The target is ureidoglycolate hydrolase from Oscillospiraceae.

Target sequence: MKIIETITAESFAPYGKVLQFSGEKPDTCFEIIVTEEKSPWRLAMFRVKNTECLRLECHPTSLESFEPVRGTGILLAAAPETPHDYHAFLLDCPVCLHKGVWHNMVTLSAETIVKIAENLEVNSEFFELPSPIAAAVILKEEDK

Starting minibinder sequence: MTISFDDLEELLGGYELVFQPILTEEEIERADEENPGFAQNQKDADEETDAILRAVRERYANR

Co-folded model of the target and the binder:
């Protein structure tokens, strides 16, 4: 069982960068967050309709950003060395995964629309989960 | 547009959203044999999950 986490620079740091102003230079109107040296890249739209996840994927040699456009989506992420130790995040802000981070998405709405920027050349590896995972509700654990 | 965490928590009320394995019928049966009432509790939790997720979907369908 995994809680749904809020994306912050701290909580997401093992998995990627949050595409936001860092506050390091408070007067800047322009800040580079992620750079890829390989020149060919692409932009895509991704429509998430699945509510269950049976596997994770990673891209060892390419970067991939996710910008939520519409709907309510959950981003699953795990560090490259521990694909079984996934974390779930509400995808409410744009992020860019580190290379090799295991990931997948599900939607809580009818669909979730995401804009993707990534290297043109993408290699994928897959990790099969022992059983499908999905969102569920539980009563909050109260102070007793 | 996308939902904020605060908006999602408002829809959840006294519930918390989690991510977890989907149990098979065999796993539910085995758990109920060890702890009578488990299968009914699982059914009640699934129904509540469906109701809350339906509310999330309806909020975005009416935009």
């Amino acid at each position: 069982m995994k809680i749904i986490e809020t994306i912050t620079a701290e909580s997401f740091a093992p998995y990627g960068k949050v595409l936001q102003f860092s506050g390091e230079k408070p007067d800047t109107c322009f800040e580079i967050i992620v750079t890829e040296e390989k020149s060919p890249w692409r932009l895509a739209m991704f429509r998430v309709k699945n509510t269950e996840c049976l596997r994770l994927e990673c891209h060892p040699t390419s970067l991939e950003s996710f910008e939520p456009v519409r709907g309510t989506g959950i981003l699953l992420a795990a560090a490259p060395e521990t694909p079984h130790d996934y974390h779930a995040f509400l995808l409410d802000c744009p992020v860019c995964l580190h290379k090799g981070v295991w990931h997948n998405m599900v939607t809580l709405s009818a669909e979730t629309i995401v804009k993707i920027a990534e290297n043109l050349e993408v290699n994928s590896e897959f990790f099969e989960l022992p059983s499908p995972i999905a969102a569920a509700v539980i009563l909050k654990e109260e102070d007793k | 547009m996308t939902i904020s965490f605060d908006d999602l928590e408002e829809l959840l009320g006294g519930y918390e959203l989690v991510f977890q394995p989907i149990l098979t019928e065999e796993e539910i049966e085995r758990a109920d044999e060890e702890n009578p009432g488990f299968a009914q509790n699982q059914k009640d939790a699934d129904e509540e999950t469906d109701a809350i997720l339906r509310a999330v979907r309806e909020r975005y369908a009416n935009r």

All structures here are models, and the effects on binding are computed estimates that no experiment has tested.

The first variant is Phe19Met, in the binder's strand. Phe19 makes a backbone hydrogen bond with target Lys2 and sits among Ile4, Ile74, Leu76, Ala88, Val106, Ile133, Ala134 and Ala135. With this mutation, predicted affinity rises. Methionine keeps all these contacts, and new ones form elsewhere, including a backbone hydrogen bond from binder Phe5 to target Asp92. A flexible side chain may settle into this hydrophobic pocket more easily than a rigid ring. This variant becomes the parent sequence.

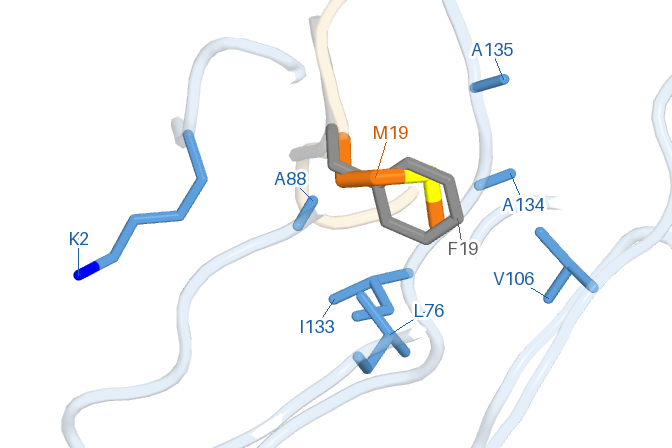
Phe19Met with target residues including Leu76, Val106 and Ile133, showing the old side chain in gray, the new one in orange and the target's residues in blue. Dashes in these pictures mark polar contacts in a single prediction; a bond that most other predictions lack is treated as absent in the text.

Next is Met1Phe, at the binder's N-terminus, where methionine forms backbone hydrogen bonds with target Val69 and Gly71. Predicted call: little effect on binding. Phenylalanine makes the same bonds, which probably depend little on the side chain. The parent sequence keeps Met1.

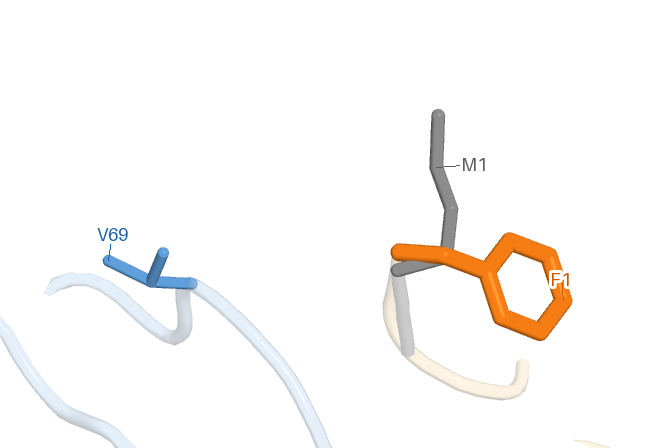
Met1Phe beside target Val69.

Tyr60Ile lies in the binder's third helix, where tyrosine rests against target Arg70, Gly71 and Ser109. In the modeled complex, this is an affinity-enhancing change. Isoleucine gives up those neighbors and touches Thr72. A compact side chain may fit better beside this target loop, though the contacts alone do not explain the gain. Ile60 joins the parent sequence.

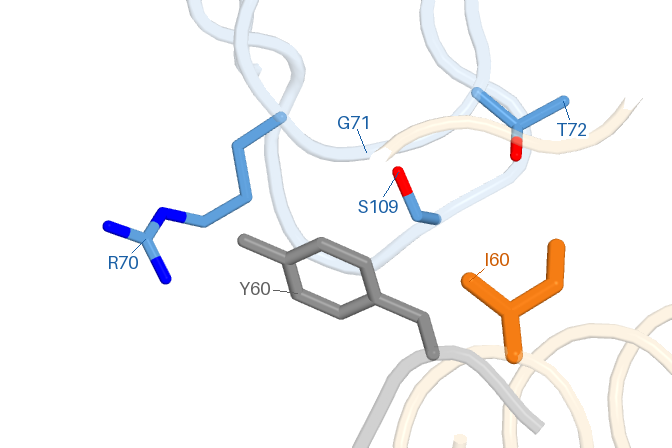
Tyr60Ile with target Arg70, Gly71, Thr72 and Ser109.

Phe5Leu/Glu16Asn changes the binder's first helix and its strand. Phe5 touches target Ile4, Glu5, Thr6 and Leu90 and has its backbone bond to Asp92, while Glu16 pairs with the Ile138 backbone and lies against Lys140. Should the binder carry both mutations, its affinity is expected to hold steady. Leu5 retains only Thr6 and Leu90, and binder Met19 loses target Ile4. Asn16 keeps the old contacts and adds packing against Ile138. Either both mutations are mild or they offset each other, and neither is kept.

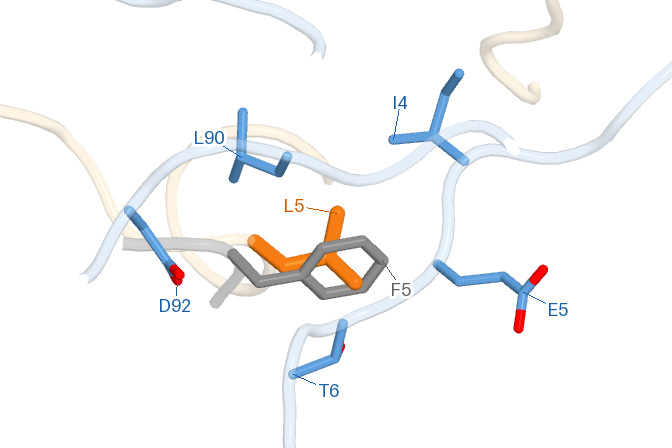
Phe5Leu with target Ile4, Glu5, Thr6, Leu90 and Asp92.

Thr2Val is in the binder's N-terminal loop, where threonine contacts target Pro68, Arg70 and Gly71. The prediction is enhanced binding. Valine touches Pro68, Val69, Arg70 and Asp92, although binder Met1 loses its hydrogen bond to Val69. Replacing a hydroxyl with a methyl preserves the branched shape and probably suits the nonpolar surface around Pro68 and Val69. Val2 enters the parent sequence.

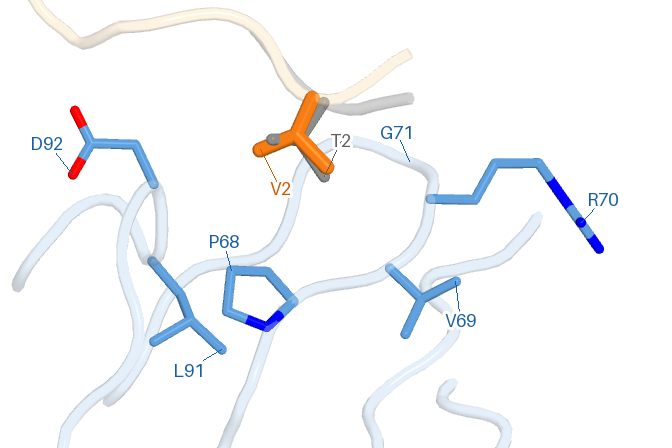
Thr2Val with target residues including Pro68, Val69, Arg70 and Asp92.

Glu16Arg/Leu17Ser alters adjacent positions in the binder's strand. Glu16 contacts target Ile138 and Lys140, and Leu17 bonds to the Ile4 backbone while its side chain meets Ile4 and Leu108. The pair is computed to be strongly affinity-reducing. Arg16 preserves the old contacts, but Ser17 keeps only the backbone bond. Lost hydrophobic packing is a plausible cause, though a positive charge beside Lys140 could also contribute. The pair is dropped.

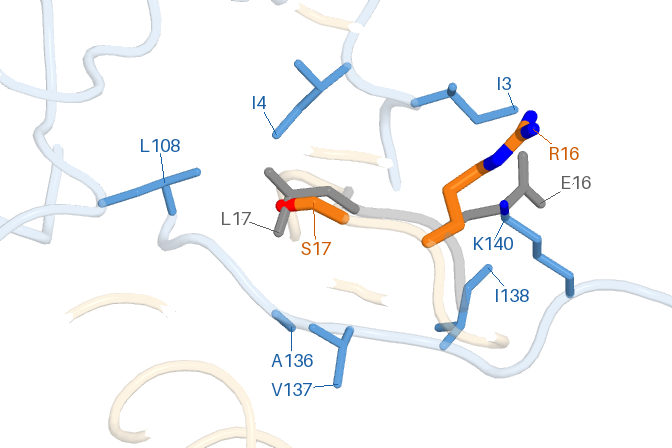
Glu16Arg/Leu17Ser with target residues including Ile4, Leu108, Ile138 and Lys140.

In the binder's third helix, Leu53Tyr replaces a residue that only grazes target Val137. With tyrosine here, predicted affinity falls sharply. The ring reaches Ala135 and Val137, but binder Thr49 loses target Ala136, Ile22 loses Ile133, and Gly13 loses its hydrogen bond to Lys140. The extra bulk may push neighboring parts of the interface out of position. Leu53 stays.

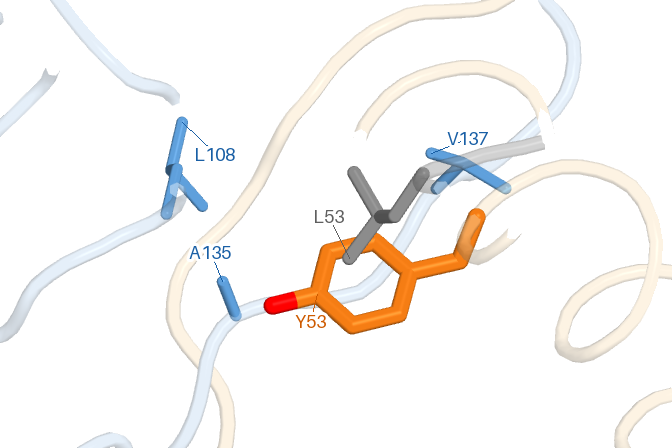
Leu53Tyr with target Leu108, Ala135 and Val137.

Glu16Asp/Val18Ile returns to the strand. Binder Glu16 contacts target Ile138 and Lys140, while Val18 bonds to the Ala136 backbone and touches Met1, Lys2, Ile3, Ala136 and Ile138. Predicted call: binding is essentially unchanged. Both new residues reproduce the old contacts, as might be expected when one remains acidic and the other branched and hydrophobic. The parent sequence stands.

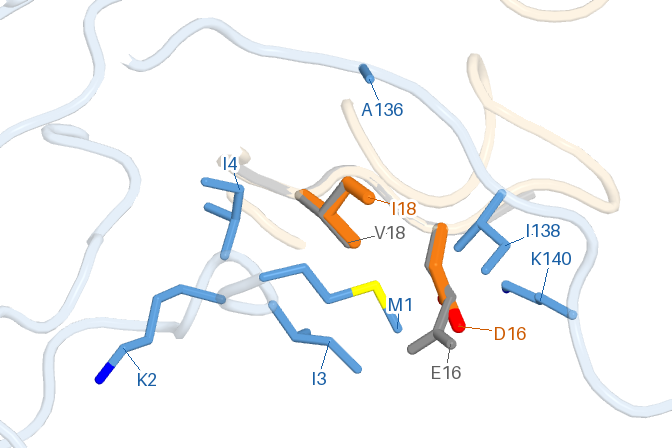
Glu16Asp/Val18Ile with target residues including Met1, Ile3, Ala136, Ile138 and Lys140.

Ser4Leu sits just before the binder's first helix, where serine has only marginal contact with target Leu90 and Asp92. The model makes this an affinity-reducing change. Leucine lies against Asp92, while binder Tyr15 loses target Ile138 and Glu16 loses Lys140. A greasy side chain is probably a poor partner for the carboxylate, and serine may also help cap the helix. Ser4 is retained.

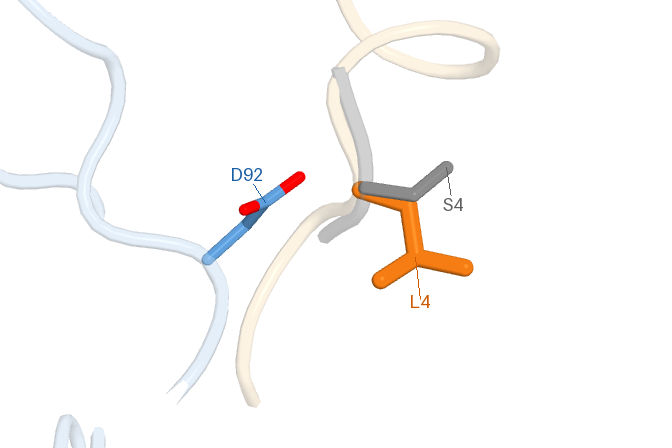
Ser4Leu beside target Asp92.

Val2Glu/Glu48Met changes the binder's N-terminal loop and third helix. Val2 contacts target Pro68, Val69, Arg70 and Asp92, whereas Glu48 just brushes Val137. Should the binder carry this pair, its affinity is predicted to drop steeply. Met48 packs against Val137, but Glu2 holds only Pro68, and the bond from binder Phe5 to Asp92 disappears. An acid near Asp92 in place of a nonpolar group is a likely problem, although the two mutations are not separated. Neither goes forward.

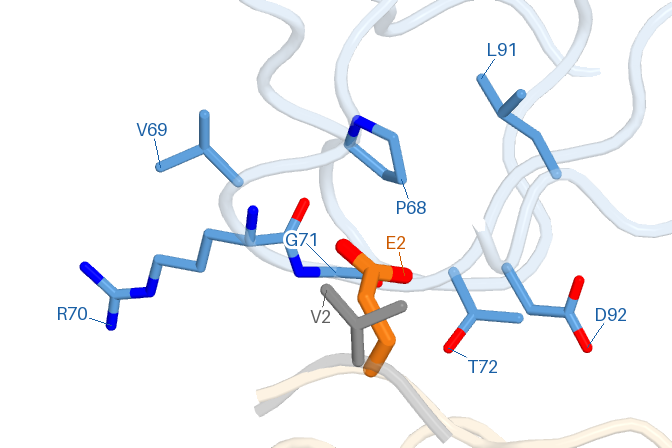
Val2Glu with target residues including Pro68, Val69, Arg70 and Asp92.

Leu17His replaces the binder strand residue that bonds to the backbone of target Ile4 and packs against Ile4 and Leu108. The prediction is much weaker binding. The modeled placement is too uncertain for new contacts to be assigned. Together with the Ser17 variant, this suggests that the site accommodates polar side chains poorly. Leu17 remains.

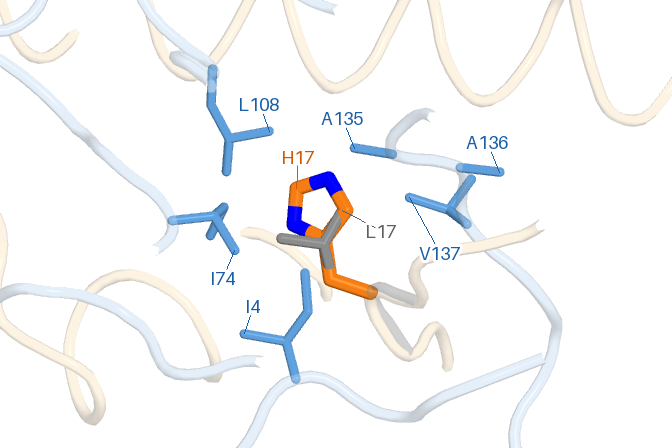
Leu17His with target residues including Ile4, Ile74, Leu108 and Val137.

Phe5Tyr adds a hydroxyl to a binder ring that touches target Glu5, Thr6 and Leu90, at a position whose backbone bonds to Asp92. This variant is computed to be affinity-neutral. Tyrosine keeps those contacts and adds packing against Ile4 and a hydrogen bond to its backbone. The new bond may merely repay the cost of taking the hydroxyl out of water. The parent sequence keeps Phe5.

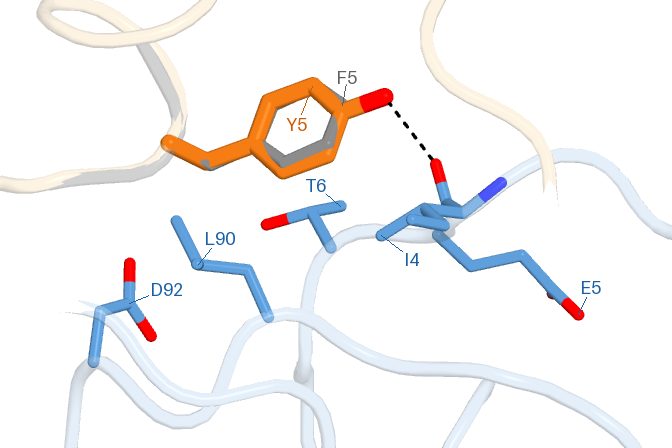
Phe5Tyr with target Ile4, Glu5, Thr6, Leu90 and Asp92.

Thr49Ser removes a methyl in the binder's third helix, where threonine touches target Ala136 and hydrogen-bonds to the Val137 backbone. With serine, predicted affinity stays about level. The hydrogen bond survives and the Ala136 contact goes, suggesting that the methyl contributes little. The mutation is not adopted.

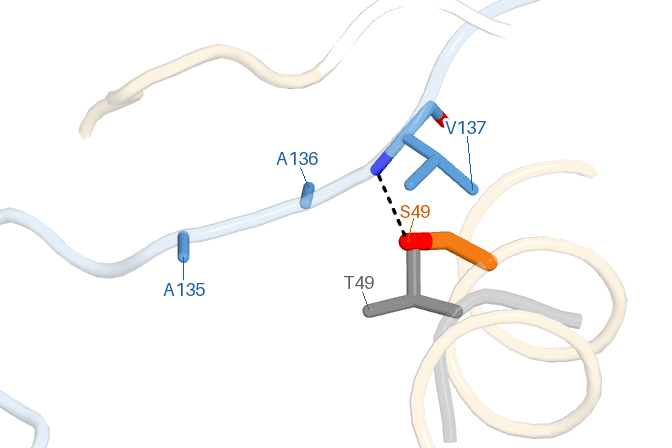
Thr49Ser with target Ala135, Ala136 and Val137.

One helical turn along, Ile52Thr changes a binder residue that rests on target Val137. Predicted call: no appreciable effect on binding. Threonine still reaches Val137, so a smaller branched side chain seems sufficient. The parent sequence is unchanged.

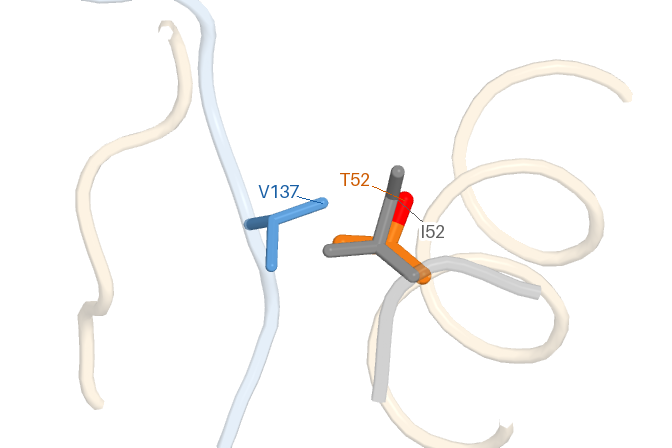
Ile52Thr beside target Val137.

Ile22Thr falls in the loop after the binder's strand. Ile22 bonds to the backbone of target Pro132 and touches Glu52, Pro132, Ile133 and Ala134. In the predicted complex, the mutation is affinity-reducing. Threonine keeps the backbone bond and adds another hydrogen bond to Pro132, but loses all the packing. The polar contact apparently cannot replace that hydrophobic coverage, and Ile22 stays.

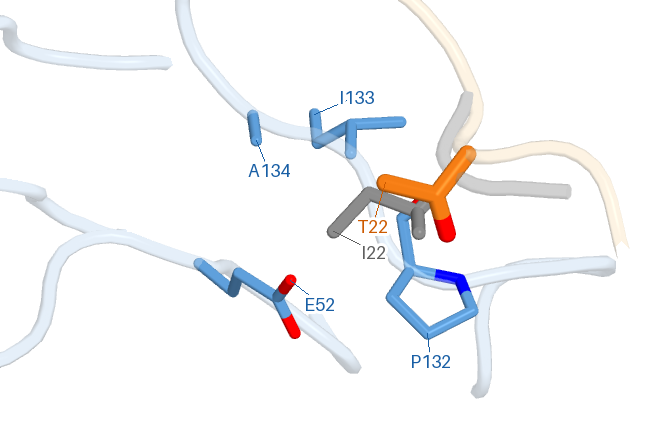
Ile22Thr with target Glu52, Pro132, Ile133 and Ala134.

Ser4Tyr revisits the binder serine that lightly touches target Leu90 and Asp92. Should the binder carry tyrosine here, its affinity is expected to fall. The ring lies against Asp92, and binder Val2 loses target Arg70. As with leucine, a large side chain seems to suit this spot less well than a small polar one. The variant is set aside.

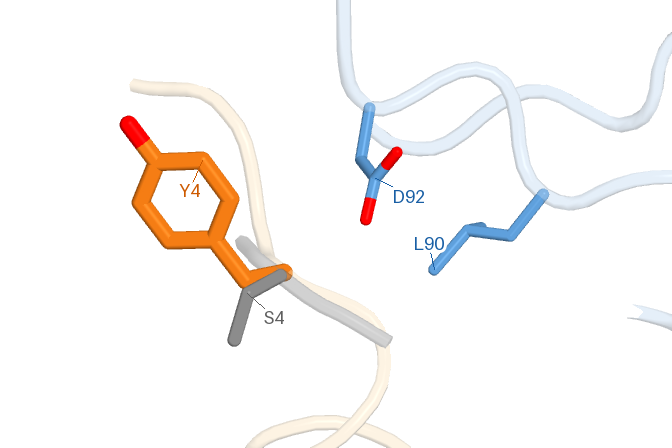
Ser4Tyr with target Leu90 and Asp92.

Gln20Val/Ile52Val combines mutations in the binder's strand and third helix. Gln20 bonds to the backbone of target Ala134 and touches Met1 and Ala136, while Ile52 rests on Val137. Predicted call: the pair enhances binding. Both valines keep the old contacts. Binder Leu53 gains target Val137 and Arg57 gains Ser109, while Tyr15 loses Ile138 and Met19 loses Ala88. Valine's preference for strands and its nonpolar surface could help at position 20, but neither mutation is tried alone, so the credit belongs to the pair. Both join the parent sequence.

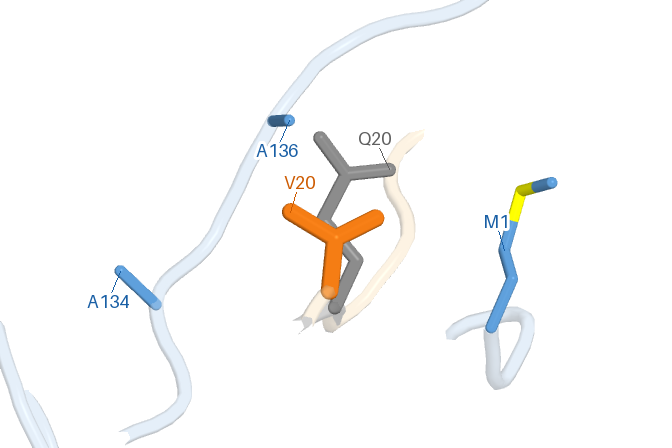
Gln20Val with target Met1, Ala134 and Ala136.

Ile3Thr is in the binder's N-terminal loop, where isoleucine makes only glancing contact with target Thr72, Leu90 and Asp92. The model rates it an affinity-neutral change. Threonine packs against Thr72, hydrogen-bonds to it and gains a backbone bond with Gly71. These bonds may simply replace ones otherwise made to water. Ile3 is kept.

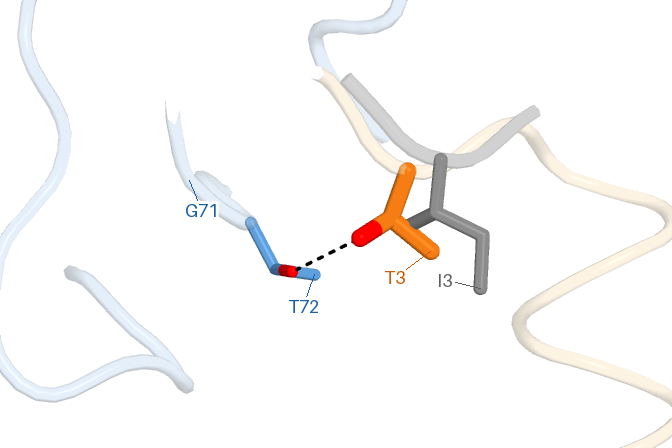
Ile3Thr with target Gly71 and Thr72.

Glu16Gln removes the charge from a binder residue that bonds to the backbone of target Ile138 and touches Ile138 and Lys140. With glutamine, predicted affinity holds steady. The contacts are the same, and as the asparagine variant also suggests, a negative charge seems unnecessary here. The parent sequence keeps Glu16.

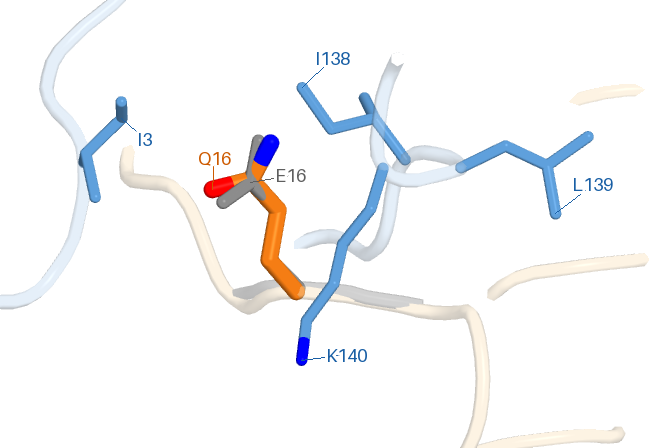
Glu16Gln with target Ile3, Ile138, Leu139 and Lys140.

The best design overall carries Thr2Val/Phe19Met/Gln20Val/Ile52Val/Tyr60Ile. It is predicted to bind far better than the starting design, and its interface is modeled with confidence.

Final sequence: MVISFDDLEELLGGYELVMVPILTEEEIERADEENPGFAQNQKDADEETDAVLRAVRERIANR

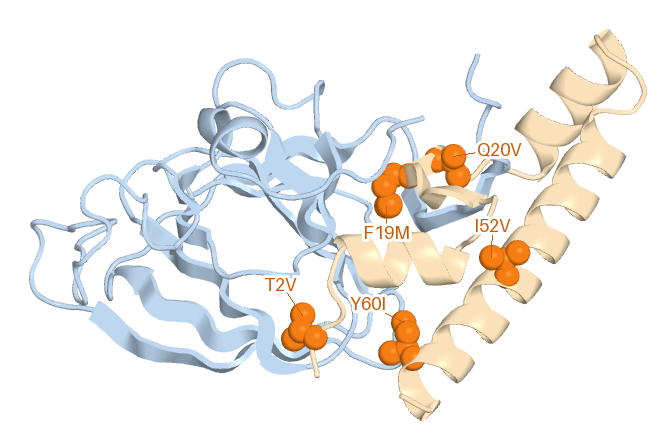
The whole final complex, with the target in pale blue, the binder in pale orange and the side chains that differ from the start as orange spheres.

For this target, the predictions favor a binder strand that forms backbone hydrogen bonds with target Lys2 and Ile4 on one side and Ala134, Ala136 and Ile138 on the other. Its central side chains are best kept hydrophobic: leucine at binder position 17 against target Ile4, valine or isoleucine at 18, and methionine at 19 in the pocket lined by target Ile74, Leu76, Val106 and Ile133. Valine at 20 is favored in combination with valine at 52. Beyond the strand, the models prefer isoleucine at 22 over target Pro132, valine at 2 beside target Pro68 and Val69, and isoleucine in place of tyrosine at 60.

Binder positions 1, 3, 5, 16, 49 and 52 appear more forgiving, with both residues tried at 49 offering a hydroxyl to the target's Val137 backbone. The predictions argue against polar residues at 17 and 22, large side chains at 4, tyrosine at 53 and, less certainly, an acid at 2. Added hydrogen bonds bring no predicted gain in these variants, so the models favor well-fitted nonpolar packing around an intact strand pairing.